Editing a minibinder against a Hymenobacter STAS domain protein

The target is a STAS domain-containing protein from Hymenobacter, possibly just one domain of it. Its site is largely helical, with leucines bordered by arginines and other polar residues.

Target sequence: MNKPLTIHAGGHRGCLGLSLRGSCTTPADVAQLEQATRRLLASHPTRLWVDCQQLLEVSASGQRTLLRTESLARAAGVVCYWCGLSAHVLSQLATSGLQQLLQLRSAAEFEGPRYILPE

Starting binder, 63 residues: SKEEDKKEAKRLRKEAEKLYDELLEAMDKFKDKNDKKQIEEIKKNGGLKIIKRIVELIKKLEQ

The two are predicted to dock like this:
């Protein structure tokens, strides 16, 4: 059973964060992530920190959306860090090799706003 | 030199941006198929070559 994606966003100029929780598998999940990403990028940050500790599952469309997030950030001159991806999600990305295109960090390396992180 | 390095980095970043767009467009073509088939079709239709080139560009940019 797939938990619907929820996204907590926060931060300040220069350093913004997203915390992804649940699954990125349905069209609604995909749209939510893209919308959140575009909203944050519109404030012209220097870095975007994406907490993935509770990201449980990504479909092929979800994988595309993660790549699109990375691409949108790069086009805007924003450095995007993907923190704490699970072994399961990493293995899903590895079937296509897409994990190689993401700037991966451990959960502990997250430098975004800590108040958005899961309990 | 610093100037030559900056010009090369700009060139590599522009190539990477174009390749990201190509990969995303290719992935979008198969969005109506199930997950396994989407991944298979991306691989068959040049996705692996695009990914490999982006990885090469990222490595050069990190040097």
């Amino acid at each position: 059973m797939n938990k619907p994606l929820t996204i907590h966003a926060g931060g300040h100029r220069g350093c913004l964060g997203l915390s992804l929780r649940g699954s990125c598998t349905t069209p609604a999940d995909v749209a939510q992530l893209e919308q959140a990403t575009r909203r944050l990028l519109a404030s012209h940050p220097t870095r975007l920190w994406v907490d993935c500790q509770q990201l449980l599952e990504v479909s092929a469309s979800g994988q595309r959306t993660l790549l699109r997030t990375e691409s949108l950030a790069r086009a805007a001159g924003v450095v995007c860090y993907w923190c704490g991806l699970s072994a399961h999600v990493l293995s899903q990305l590895a079937t296509s090799g897409l994990q190689q295109l993401l700037q991966l960090r451990s959960a502990a390396e997250f430098e975004g706003p800590r108040y958005i992180l899961p309990e | 030199s610093k100037e030559e390095d900056k010009k090369e980095a700009k060139r590599l970043r522009k190539e990477a941006e174009k390749l990201y767009d190509e990969l995303l467009e290719a992935m979008d073509k198969f969005k109506d198929k199930n997950d396994k088939k989407q991944i298979e079709e991306i691989k068959k239709n040049g996705g692996l070559k695009i990914i490999k080139r982006i990885v090469e560009l990222i490595k050069k940019l990190e040097q």

The site draws on two target stretches, S59 to A75 and T95 to L101, and all three binder helices touch it. Every structure and change in binding here comes from computation, not measurement. Each trial edits the best binder so far, called the reference, and is compared with it.

1. Is L23W/Q38N worth synthesizing for tighter binding? No, it is predicted to bind far worse. Binder L23 rests against target L67 and binder Q38 against target A60, but the variant cannot be placed reliably. Tryptophan may be too bulky here, though either edit could be responsible.

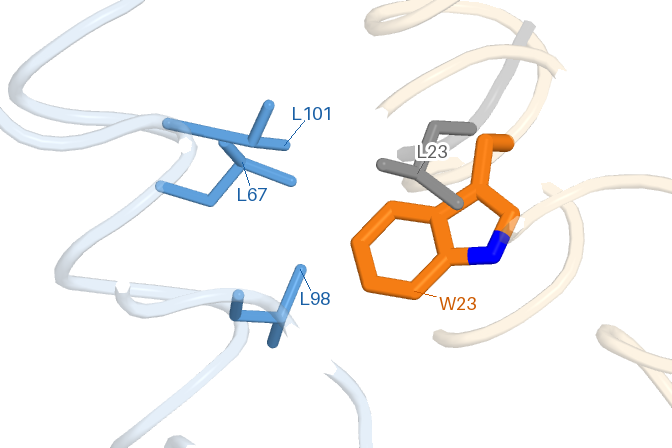
L23W is overlaid on the earlier pose, with the old side chain gray, the new one orange and target L67, L98 and L101 blue. Only one of the repeated predictions is pictured each time, with dashes for its possible hydrogen bonds; the text follows the consensus of the predictions, so the two can differ.

2. Is Y20D/K43L predicted to improve on the reference? No, it is a large step backward. Binder Y20 lies among target L67, E70, S71, R74 and L101 and hydrogen-bonds to that arginine, while binder K43 bonds to the target's T95 backbone. The variant has no dependable binding position, plausibly because aspartate lacks the ring's broad surface and leucine's side chain cannot hydrogen-bond.

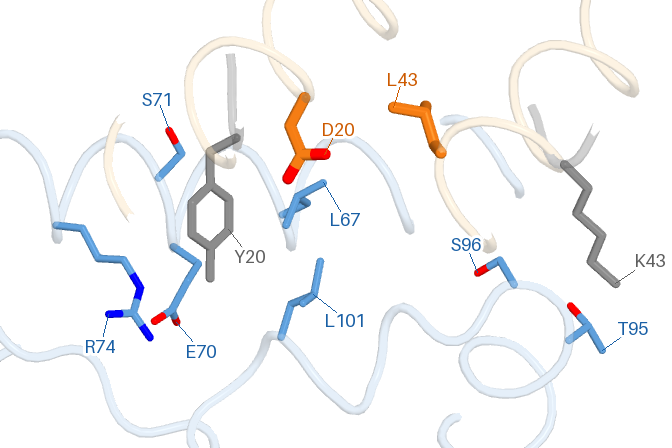
Y20D/K43L is overlaid on the earlier pose near target L67, R74, T95 and L101.

3. Does N34D/K37E give the target a stronger partner? Yes, a stronger one is predicted, and it becomes the reference. Neither position makes steady contact before or after, so contacts do not explain the gain. Added negative charge might suit the site's arginines.

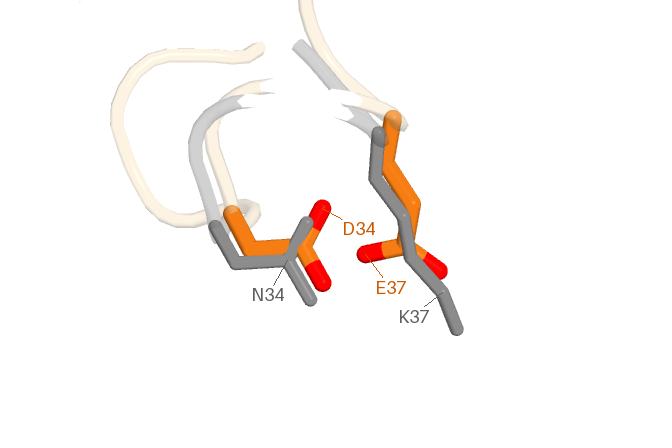
N34D/K37E is shown with no target residue close enough to draw.

4. Should D28Q/D35V be avoided? Yes, predicted binding drops sharply. Binder D28 forms a salt bridge with target R64, and binder D35 touches target S59 and A60, hydrogen-bonding to the latter's backbone. With both carboxylates gone, the variant's placement is uncertain, and the two effects cannot be separated.

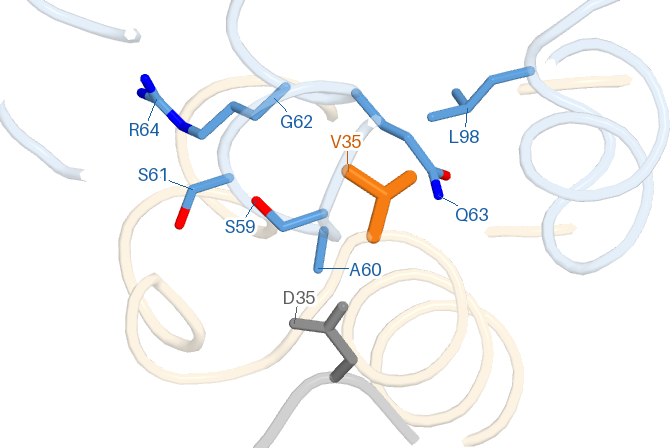
D35V is overlaid on the earlier pose near target S59, A60 and R64.

5. Does Y20L/L24G raise binding? It doesn't; it greatly lowers computed binding. Leucine at binder position 20 keeps target L67 and S71 but loses E70, R74 and L101. Binder L24 meets target R64, L67 and R68, whereas glycine only grazes L67, and binder D28 also loses its packing against target R64. Smaller side chains probably leave this patch poorly covered, and glycine may loosen the helix.

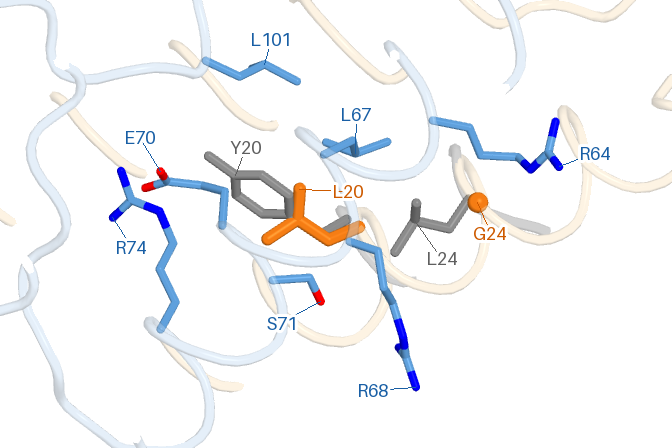
Y20L/L24G is shown with target R64, L67, S71 and R74.

6. Does D35E/I39Y improve binding, or is it a liability? It is a major predicted liability. Binder E35 preserves the aspartate's contacts. Binder I39 touches target S96, and tyrosine adds target T95 and a hydrogen bond to target Q63, but binder Q38 leaves target A60. Despite its new contacts, the ring may disturb the seating of the binder's second helix.

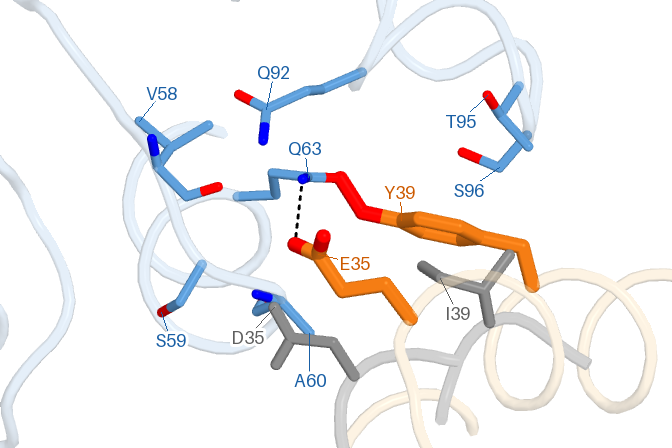
D35E/I39Y is shown with target A60, Q63, T95 and S96.

7. Is E17D/Y20E/M27K/D28E worth making for tighter binding? No, it is expected to bind much worse. Binder E17 touches target A75, binder M27 meets target R64 and L98, and binder Y20 and D28 engage target R74 and R64 respectively. No reliable pose emerges afterward. Putting charges beside the target's leucines is a plausible cause, though no edit is isolated.

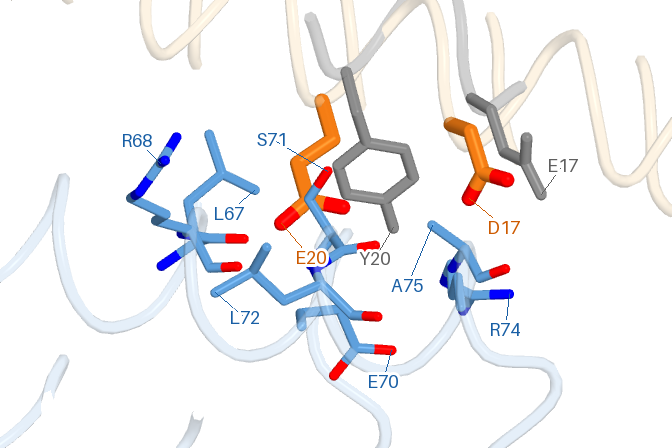
E17D/Y20E is overlaid on the earlier pose near target L67, R74 and A75.

8. Is D35H/L48Q a predicted improvement? No, it is a large setback. Histidine trades binder D35's hold on target S59 and A60 for a hydrogen bond to target Q63, and binder Q38 loses target A60 too. Binder L48 brushes target S96, while glutamine makes no steady contact. The new bond apparently cannot repay these losses.

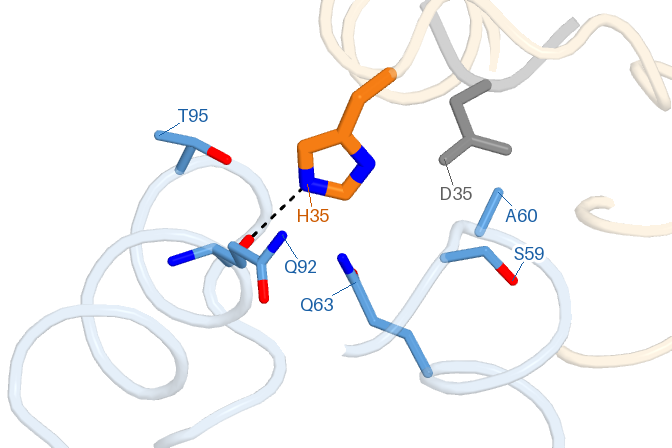
D35H is shown with target S59, A60 and Q63.

9. Does K6E/A16L make a stronger partner? Yes, by prediction, and both edits join the reference. Binder position 6 stays off the interface, but L16 reaches target R74, where alanine has no steady contact. Binder I39 gains target A60, while binder I58 loses its packing against target R74. Leucine may cover the arginine's nonpolar stem, though the charge reversal could also contribute.

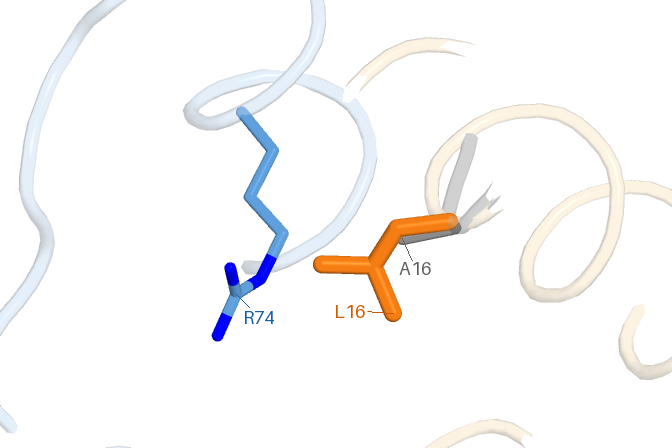
A16L is shown with target R74.

10. Should E25D/L57I be avoided? Not necessarily; it is predicted to be about neutral, and the reference stays. Neither position steadily touches the target in either design, and both edits preserve side-chain character.

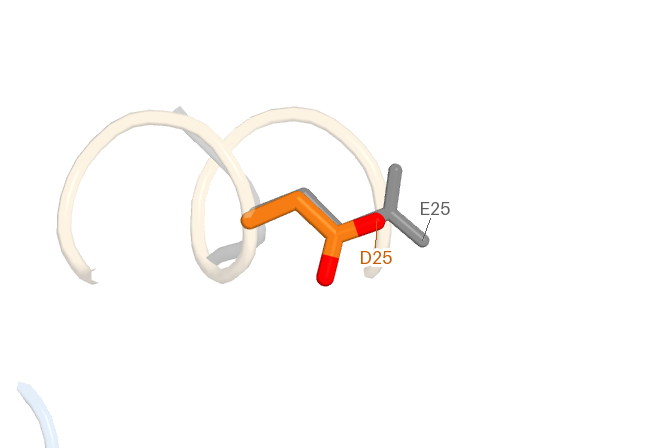
E25D is shown with no target residue near enough to draw.

11. Does D28W/I58V raise binding? It doesn't; modelled binding falls. Tryptophan still lies against target R64 but cannot form the salt bridge, and binder position 58 remains marginal. Binder M27 gains target L98, yet binder Y20 loses target L101 and binder I39 loses target A60 and T95. Both the lost charge and the shifted packing may matter.

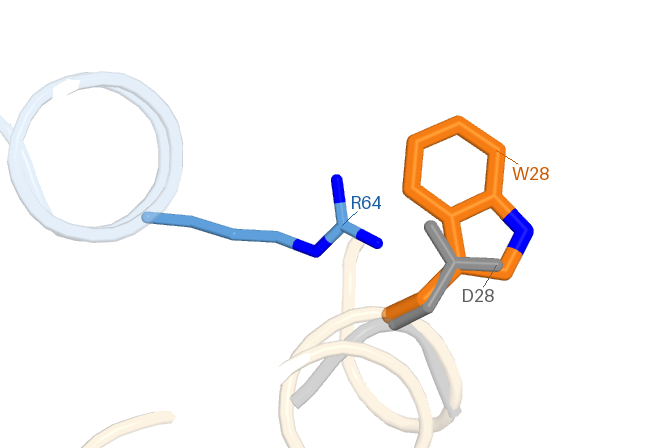
D28W is shown with target R64.

12. Does D21Q/E25D/A26L/I42T improve binding, or is it a liability? It improves predicted binding and becomes the reference. Binder position 21 shifts its faint touch from target S71 to R68, binder D25 just grazes target R64, and the other edited positions make no steady contact. Binder I51 gains target G97, while binder I39 loses target A60 and T95. These contacts offer no clear explanation.

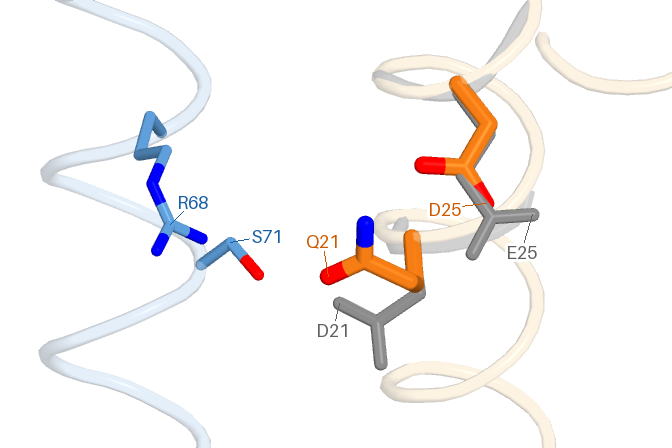
D21Q/E25D is shown with target R68 and S71.

13. Is L23W/D28W worth synthesizing for tighter binding? No, far weaker binding is predicted. Binder W23 keeps target L67 and adds L98, binder position 28 stays against target R64, and binder M27 gains target A60. However, binder L16 loses target R74, and binder Y20 loses a hydrogen bond to the target's L101 backbone. The large rings may displace the binder's first helix.

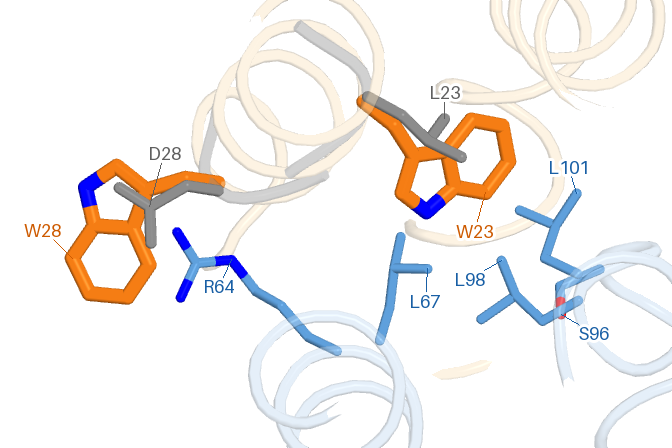
L23W/D28W is shown with target R64, L67, L98 and L101.

14. Is M27Q/I51K predicted to beat the reference? No, it falls far behind. Binder position 27 still meets target R64, and binder K51 keeps target G97 and L101 while adding hydrogen bonds to target Q100 and the G97 backbone. Contacts alone do not explain the drop; partly burying polar groups may cost more than those bonds return.

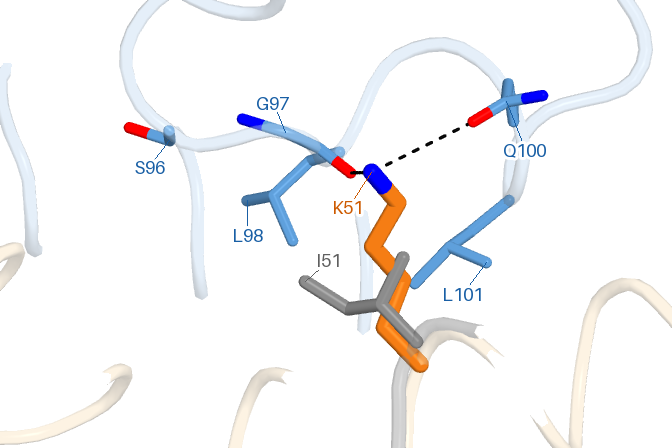
I51K is shown with target G97, Q100 and L101.

15. Does L24I/I39F give the target a stronger partner? No, a much weaker one is predicted. Binder I24 keeps target L67 and R68 but loses the packing and backbone hydrogen bond with target R64. Binder F39 extends from target S96 to A60 and Q63, binder Q38 swaps target A60 for a bond to R64, and binder I51 loses target G97. Altered branching, aromatic bulk or both may spoil the fit.

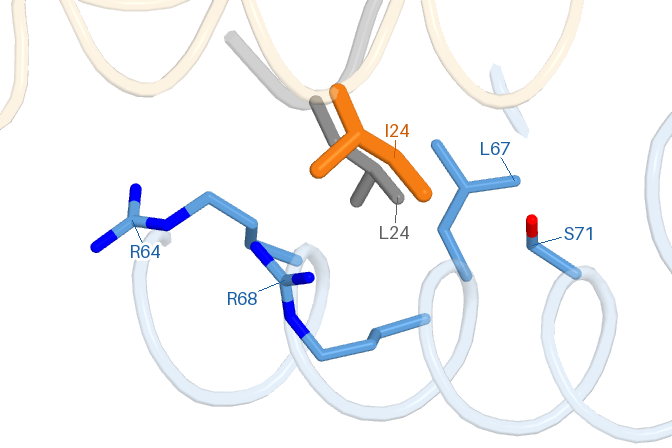
L24I is shown with target R64, L67 and R68.

16. Should L16A/D35E/I51V/I54V be avoided? Not necessarily; computed binding is roughly unchanged, so the reference stays. Binder E35 keeps its bond to the target's A60 backbone, and both valines still reach target L101. Binder position 16 loses target R74, and binder I39 loses target S96. These contacts may be dispensable, although opposing effects could cancel.

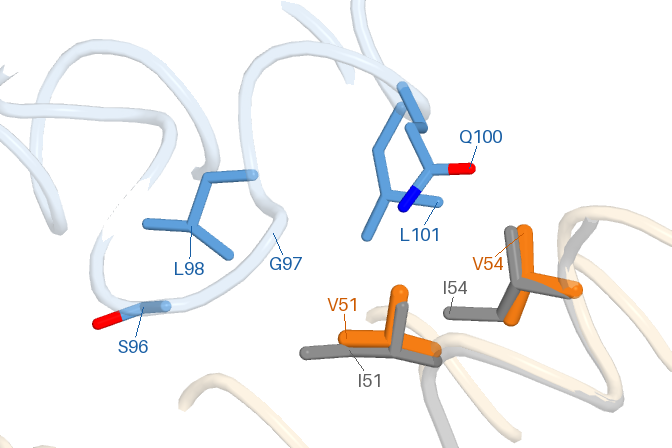
I51V/I54V is shown with target G97, Q100 and L101.

The best design overall comes from trial 12. It carries K6E/A16L/D21Q/E25D/A26L/N34D/K37E/I42T and is predicted to bind far better than the start, with a confidently modelled interface.

Final sequence: SKEEDEKEAKRLRKELEKLYQELLDLMDKFKDKDDKEQIEETKKNGGLKIIKRIVELIKKLEQ

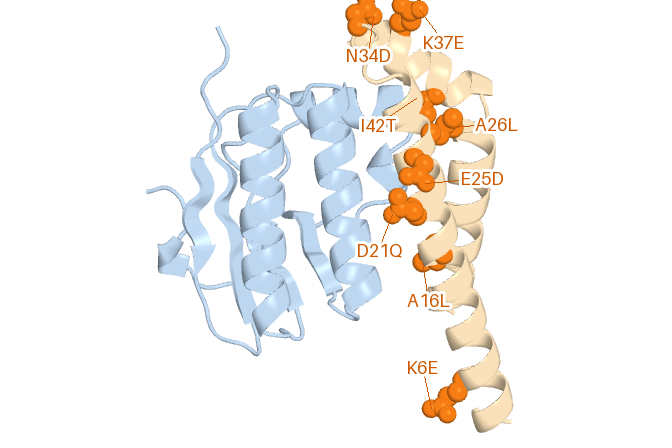
The final complex shows the target in pale blue, the binder in pale orange and side chains changed from the start as orange spheres.

What does this target want? The predictions favor keeping the central contacts and editing around them, since every gain comes from grouped edits at or beyond the interface's edge. On the binder's first helix, they favor tyrosine at 20 against target R74 and L101, leucines at 23 and 24 over target L67, and methionine at 27 and aspartate at 28 beside target R64, although the final model lacks the salt bridge. On the second, they favor an acidic residue at 35 for the target's A60 backbone and isoleucine at 39, with binder Q38 and K43 retained against target A60 and T95. On the third, isoleucine or valine at 51 and 54 suits target L101.

Because the edits come in groups, the warnings are inferences: avoid tryptophan at binder positions 23 and 28, aromatic rings at 39, replacing Y20 or L24, removing the acid at 35, and polar or charged side chains at 27 and 51.